The target is a thioredoxin family protein from Halothiobacillus sp.

Target sequence: MGNGFYPDEWANVELKHLMQGSTLKQQTMDELKAAHPALFVLFGGIHCGVCQVIKPKLETLLSKNFPDIAFVYFDCEQHPDICGQSRVFSLPTIRFFLEGQLSLEKSRVFSLKELAQDIDRLYRLWHQ

Starting nanobody, numbered sequentially along the chain: QVQLVESGGGLVRPGGSLRLSCAASGSEFERYVLGWYRQAPGKQRELVARISPNGYIRYADSVKGRFTISRDNAKNAVYLQMNSLKPEDTAVYYCNAFKLSDLDEQYWGQGTQVTVSS

In silico complex, binder last:
């Protein structure tokens, strides 16, 4: 459960290590993209009710059907600079990256069934 | 818009080598996944090799160790070095390009024939 849903403590160490300006949070995202050829990011918040409902559903969907996709959750209250630098303007926001390129993005309201279908199509075109 | 033109195909004896080239026109070449596919008579087109913008390479199992894909972003070109060729490598070879941010827009060359025969 924890290995793909939060960055390890190295991500917190990396944030501390790189806390020298406005580029710090983008370098953390760049590092995640470099470490994970398939990366799914959920931006949410503790006060976002939809976020709290979909987070465990996404965790289950990805771990069961796409175990090689890394899942990272950012709470935008705890990481306002990451969400700001990532230009996240609404919650929930999901972004799926293949080799650092944004391949899928959805915000606010979306079907998890359609999302799973989109991920499956994108992942198989890439992984095939 | 991207246009792709393959070259370097031909007739070669088993055990021989060929080098395929694909020249691309258009912008943003460095953002494309570039690949080689092949289609033998009566078979479906299959992946041979693919190279991503970040250098992630995938080979079909049947060509691993014999074929090498490479890219040259300065020349807008992708290459396939084919060594230890076998009769089952006989096919039309196609160059392909797509962006991971736009998988629905794929570009294909017209193909180049490779024939491996005694």
């Amino acid at each position: 459960m924890g290995n793909g849903f939060y960055p390890d403590e190295w991500a917190n160490v990396e944030l501390k290590h790189l806390m020298q300006g406005s580029t710090l949070k983008q370098q953390t995202m760049d590092e995640l993209k470099a470490a994970h050829p398939a990366l799914f990011v959920l931006f949410g918040g503790i006060h976002c009710g939809v976020c709290q409902v979909i987070k465990p559903k996404l965790e289950t969907l990805l771990s069961k059907n796409f175990p090689d996709i890394a899942f990272v959750y950012f709470d935008c209250e705890q990481h306002p600079d990451i969400c700001g630098q990532s230009r996240v303007f609404s919650l929930p926001t999901i972004r799926f990256f293949l080799e650092g390129q944004l391949s899928l993005e959805k915000s606010r309201v979306f079907s998890l069934k359609e999302l799973a279908q989109d991920i499956d199509r994108l992942y198989r075109l890439w992984h095939q | 818009q991207v246009q792709l033109v393959e070259s370097g195909g031909g007739l070669v004896r088993p055990g021989g080598s060929l080098r395929l080239s694909c020249a691309a026109s258009g912008s943003e070449f460095e953002r494309y996944v570039l690949g080689w596919y092949r289609q033998a008579p009566g078979k479906q087109r299959e992946l041979v090799a693919r190279i991503s913008p970040n250098g992630y390479i995938r080979y079909a199992d049947s060509v691993k160790g014999r074929f090498t894909i490479s890219r040259d972003n300065a020349k807008n070109a992708v290459y396939l070095q084919m060594n230890s060729l076998k009769p089952e490598d006989t096919a039309v070879y196609y160059c392909n390009a797509f962006k991971l941010s736009d998988l629905d827009e794929q570009y294909w060359g017209q193909g180049t024939q490779v024939t491996v025969s005694s």

Every structure and every verdict on binding here comes from computation, not measurement.

## Mutant 1: Leu100, Ser101 and Leu103

The binder's CDR3 takes three mutations: leucine 100 to isoleucine, serine 101 to glycine and leucine 103 to glycine. Leu100 rests against target Leu98, Glu99, Gln101 and Trp126, Ser101's backbone hydrogen-bonds to target Gln101, and Leu103 covers target Leu122 and Leu125. The result is a large predicted loss against the starting design. No reliable pose emerges; lost nonpolar contact and a floppier loop may both contribute.

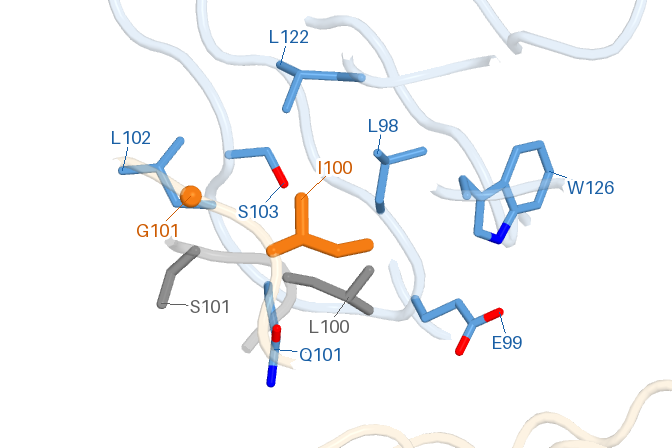
Leucine 100 to isoleucine and serine 101 to glycine, old side chains gray and new orange, with target Leu98, Gln101 and Trp126 in blue. Throughout, dashed lines are the polar contacts of just the one model drawn; the description keeps to bonds found in a majority of the models.

## Mutant 2: Pro53

Proline 53 to alanine alters a CDR2 residue that only grazes target Glu99 and Gln101. This mutant is far less likely to bind, by the model, and has no dependable pose. Such light contacts cannot explain that; proline may be shaping the loop.

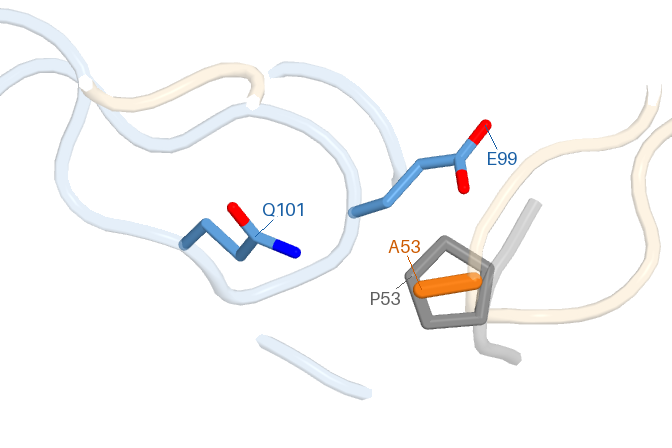
Proline 53 to alanine, beside target Glu99 and Gln101.

## Mutant 3: Gln106

Glutamine 106 to tyrosine enlarges a CDR3 residue that just brushes target Leu125. It is expected to hurt. The complex cannot be placed with confidence, leaving the cause unclear.

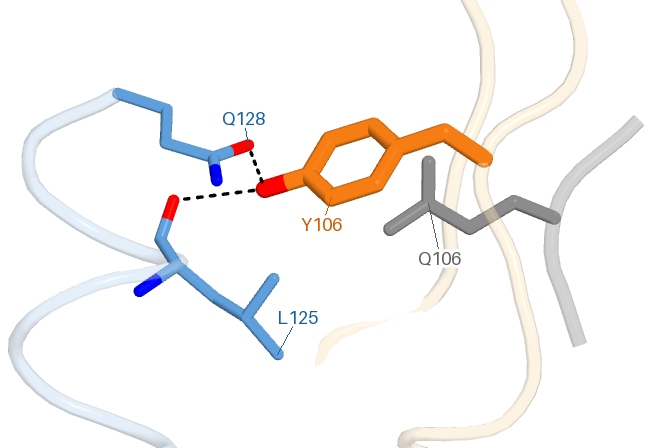
Glutamine 106 to tyrosine, with target Leu125 and Gln128.

## Mutant 4: Leu100

Leucine 100 to phenylalanine changes the side chain lying against target Leu98, Glu99, Gln101 and Trp126. The mutation is predicted to strengthen binding, and this design becomes the incumbent. The ring reaches target Leu125 while keeping Leu98, Glu99 and Trp126. Fuller coverage of this nonpolar patch probably outweighs the backbone hydrogen bonds lost from position 100 to target Ser103 and from binder Ser101 to target Gln101.

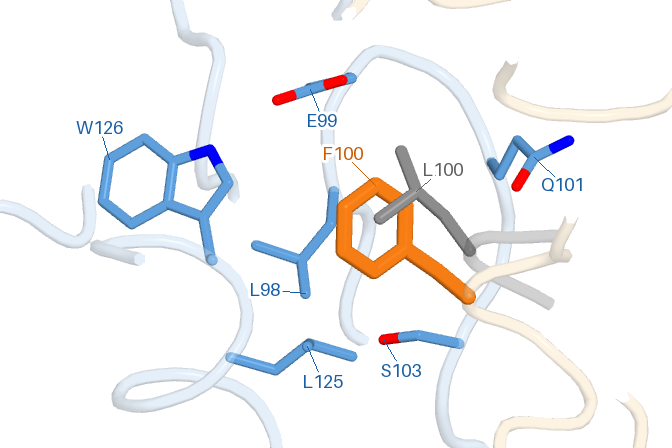
Leucine 100 to phenylalanine, among target Leu98, Glu99, Leu125 and Trp126.

## Mutant 5: Ser52

Serine 52 to threonine adds a methyl group to a CDR2 residue that hydrogen-bonds to target Glu99. Binding is predicted to weaken. Thr52 touches target Glu99 and Gln101 without that bond, and binder Arg31 and Asn54 also lose hydrogen bonds, although Arg58 gains a salt bridge to Glu99. The branch may crowd a tight polar site.

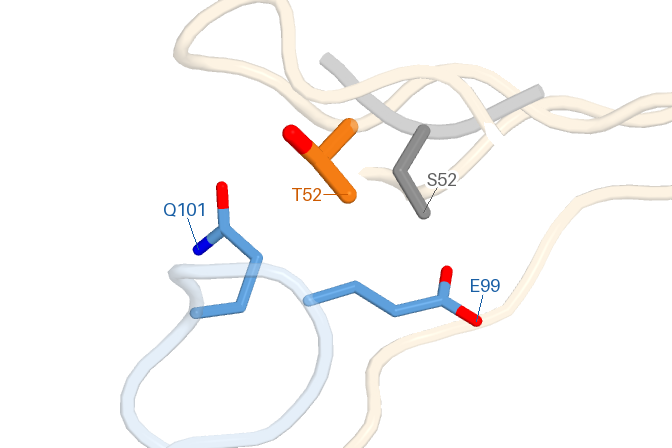
Serine 52 to threonine, near target Glu99 and Gln101.

## Mutant 6: Phe100

Phenylalanine 100 to glutamine puts an amide where the ring meets target Leu98, Glu99, Leu125 and Trp126. This is predicted to be very damaging. No trustworthy pose remains, but a polar side chain presumably suits this largely greasy patch poorly.

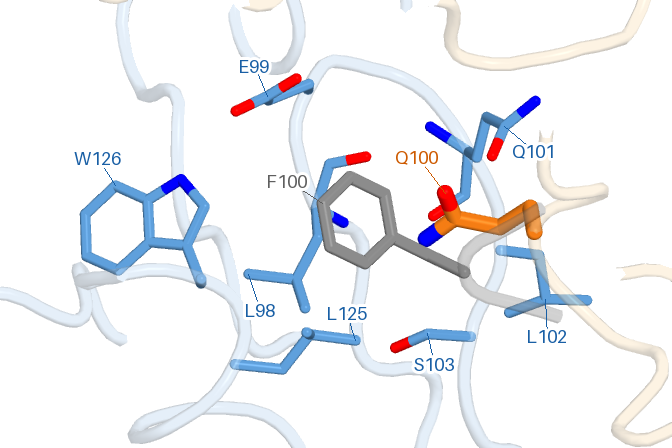
Phenylalanine 100 to glutamine, overlaid on the earlier pose with target Leu98, Leu125 and Trp126.

## Mutant 7: Arg58, Phe98 and Ser101

This mutant combines arginine 58 to aspartate, phenylalanine 98 to glutamate and serine 101 to valine. Arg58 bonds to the target's Trp126 backbone and leans on His127, Phe98 contacts target Leu125, and Ser101 skims target Gln101 through Ser103. Together the mutations are expected to hurt badly. The new negative charges might be repelled by target Glu99, but without a reliable pose this is a guess.

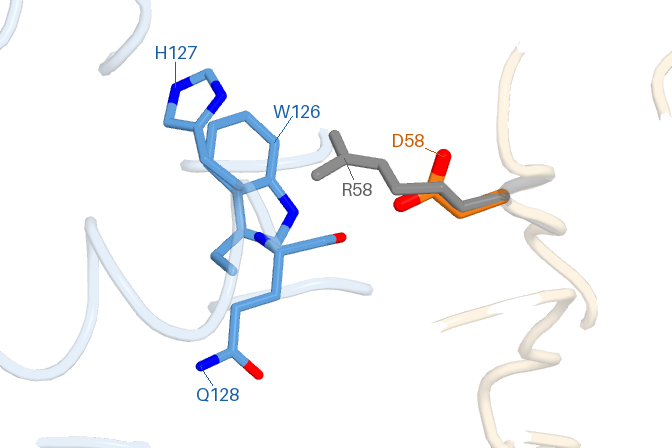
Arginine 58 to aspartate, overlaid on the earlier pose with target Trp126, His127 and Gln128.

## Mutant 8: Phe98

Phenylalanine 98 to valine shrinks a CDR3 side chain resting on target Leu125. It is predicted to be tolerated, with no clear gain, so the incumbent keeps Phe98. Valine still reaches Leu125, suggesting the ring is dispensable. Elsewhere, binder Arg31 and Ser52 lose hydrogen bonds, perhaps offset by new contacts such as Arg58's salt bridge to target Glu99.

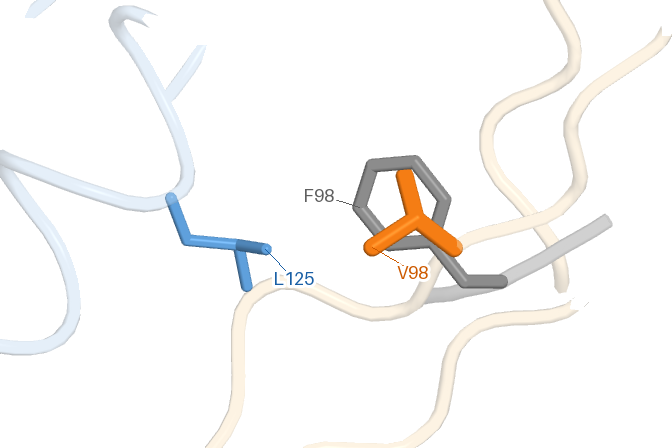
Phenylalanine 98 to valine, against target Leu125.

## Mutant 9: Leu103

Leucine 103 to isoleucine reshapes the CDR3 contact with Leu122 and Leu125 on a target helix. A large predicted gain makes this the new incumbent. Ile103 keeps both contacts and adds target Arg121. Since size and greasiness are unchanged, branching nearer the backbone probably fits the helix better.

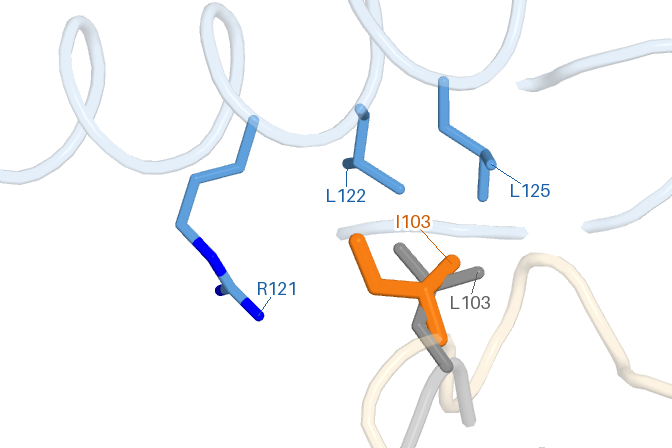
Leucine 103 to isoleucine, along target Arg121, Leu122 and Leu125.

## Mutant 10: Pro53

Proline 53 to leucine replaces a residue now nestled against target Gln101. By the model, the mutant is less likely to bind. Leu53 keeps that contact and binder Phe100 also gains it, so contacts do not explain the loss; proline's rigidity may matter.

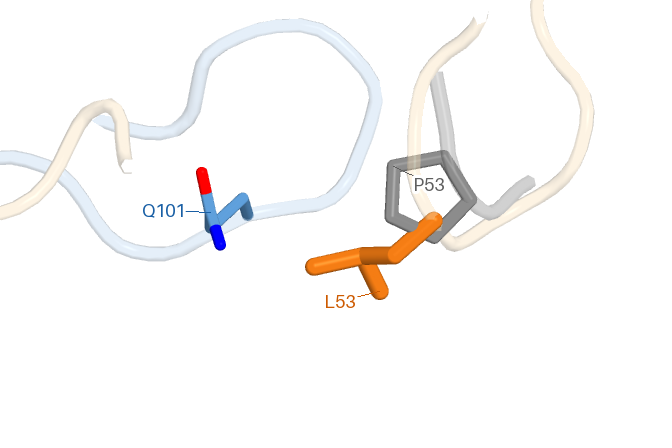
Proline 53 to leucine, beside target Gln101.

## Mutant 11: Pro53, Asn54 and Tyr56

Here proline 53 to leucine comes with asparagine 54 to arginine and tyrosine 56 to arginine. Pro53 touches target Gln101, Asn54 bonds to the target's Glu99 backbone, and Tyr56 lies on target Pro37 and Glu99. The combination is predicted to be advantageous, and all three enter the incumbent.

The Leu53 and Arg54 backbones now hydrogen-bond to target Glu99. Arg54 also bonds to the target backbone at Lys33 and Glu99, and Arg56 at Trp126 and His127, while binder Arg50 loses its links to Glu99 and Trp126. Long hydrogen-bond donors plausibly suit exposed backbone carbonyls. Leu53 alone is a predicted loss, so the gain seems to need one or both arginines.

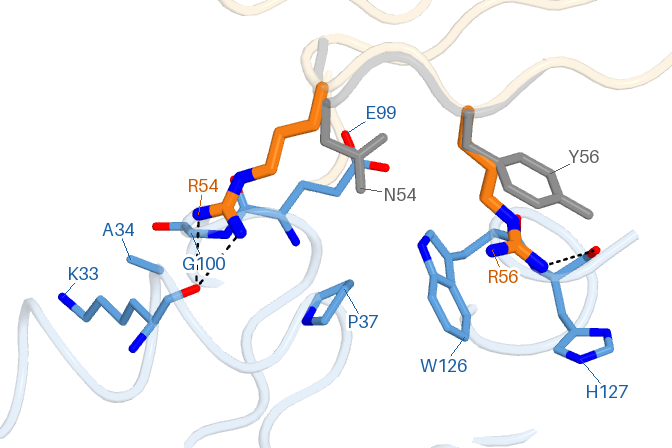
Asparagine 54 to arginine and tyrosine 56 to arginine, with the old binder overlaid on the new pose near target Lys33, Glu99, Trp126 and His127.

## Mutant 12: Leu53

Leucine 53 to glutamine changes a residue that sits against target Glu99 and Gln101 and bonds to Glu99 through its own backbone. Binding is predicted to weaken sharply. Gln53 bonds through its side chain instead and leaves Gln101, while binder Arg56 loses its bond to target His127. Leucine's shape may help seat the remodelled loop.

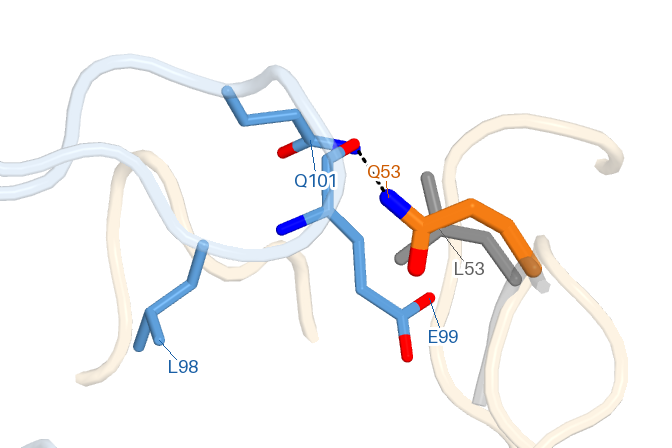
Leucine 53 to glutamine, near target Leu98, Glu99 and Gln101.

## Mutant 13: Ser52

Serine 52 to leucine swaps the hydroxyl bonded to target Glu99 for a larger hydrocarbon group. The outcome is a predicted loss. Leu52 merely touches Glu99, and binder Leu53 loses its backbone bond there. As with threonine, extra bulk seems to disturb the neighboring hydrogen bonds.

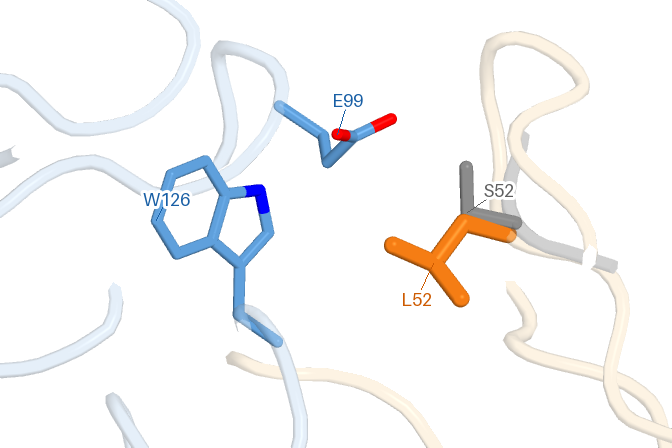
Serine 52 to leucine, with target Glu99 and Trp126.

## Mutant 14: Arg31, Leu53 and Ile103

The mutations are arginine 31 to lysine, leucine 53 to isoleucine and isoleucine 103 to threonine. In CDR1, Arg31's backbone bonds to target Gln101; Leu53 contacts target Glu99 and Gln101, and Ile103 target Arg121, Leu122 and Leu125. The set is predicted to be highly damaging. Lys31 touches Gln101 without bonding, Ile53 retains only its backbone bond, and Thr103 scarcely reaches Arg121. Lost helix packing is a plausible cause, though no mutation is isolated.

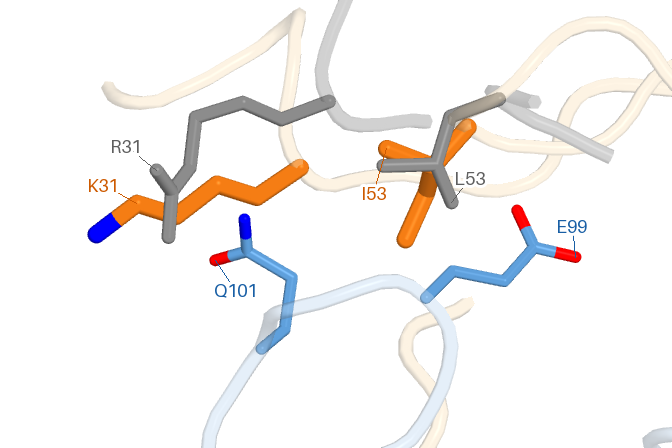
Leucine 53 to isoleucine and arginine 31 to lysine, by target Glu99 and Gln101.

## Mutant 15: Lys99

Lysine 99 to tyrosine alters a CDR3 residue in glancing contact with target Gln101. Predicted binding is essentially unchanged, and the incumbent stays. Tyr99 is equally peripheral, which probably explains the small effect, although binder Arg56 loses its bond to target His127.

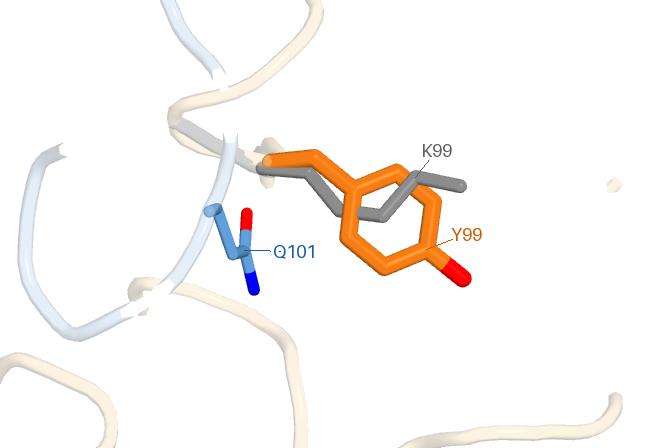
Lysine 99 to tyrosine, near target Gln101.

## The final design

Mutant 11 is the overall best, carrying Leu53, Arg54, Arg56, Phe100 and Ile103. Its interface is confidently predicted, and by the model it is far more likely to bind than the start.

Final sequence: QVQLVESGGGLVRPGGSLRLSCAASGSEFERYVLGWYRQAPGKQRELVARISLRGRIRYADSVKGRFTISRDNAKNAVYLQMNSLKPEDTAVYYCNAFKFSDIDEQYWGQGTQVTVSS

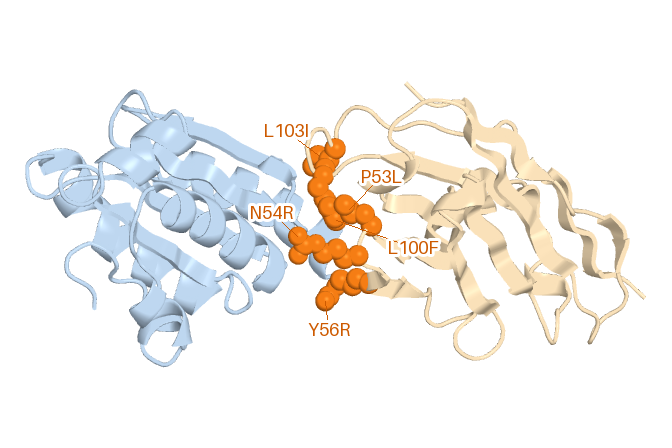
The final complex, target pale blue and binder pale orange, with side chains that differ from the start as orange spheres.

## What the target wants

The predictions favor well-fitted nonpolar side chains in CDR3: phenylalanine at 100 against target Leu98 and Trp126, and isoleucine at 103 along target Arg121, Leu122 and Leu125. Binder Asp104 forms a salt bridge with Arg121 but is never varied. Binder position 98 tolerates valine, and 99 tyrosine.

In CDR2, they favor a small serine at 52 facing target Glu99, with Leu53, Arg54 and Arg56 as a set that hydrogen-bonds to Glu99 and the target backbone. They disfavor bulk at binder position 52, replacing Pro53 alone, glutamine at 53 or 100, and tyrosine at 106. Acidic residues at 58 and 98, and glycine or threonine at 103, also look best avoided, though that evidence comes only from combined mutations.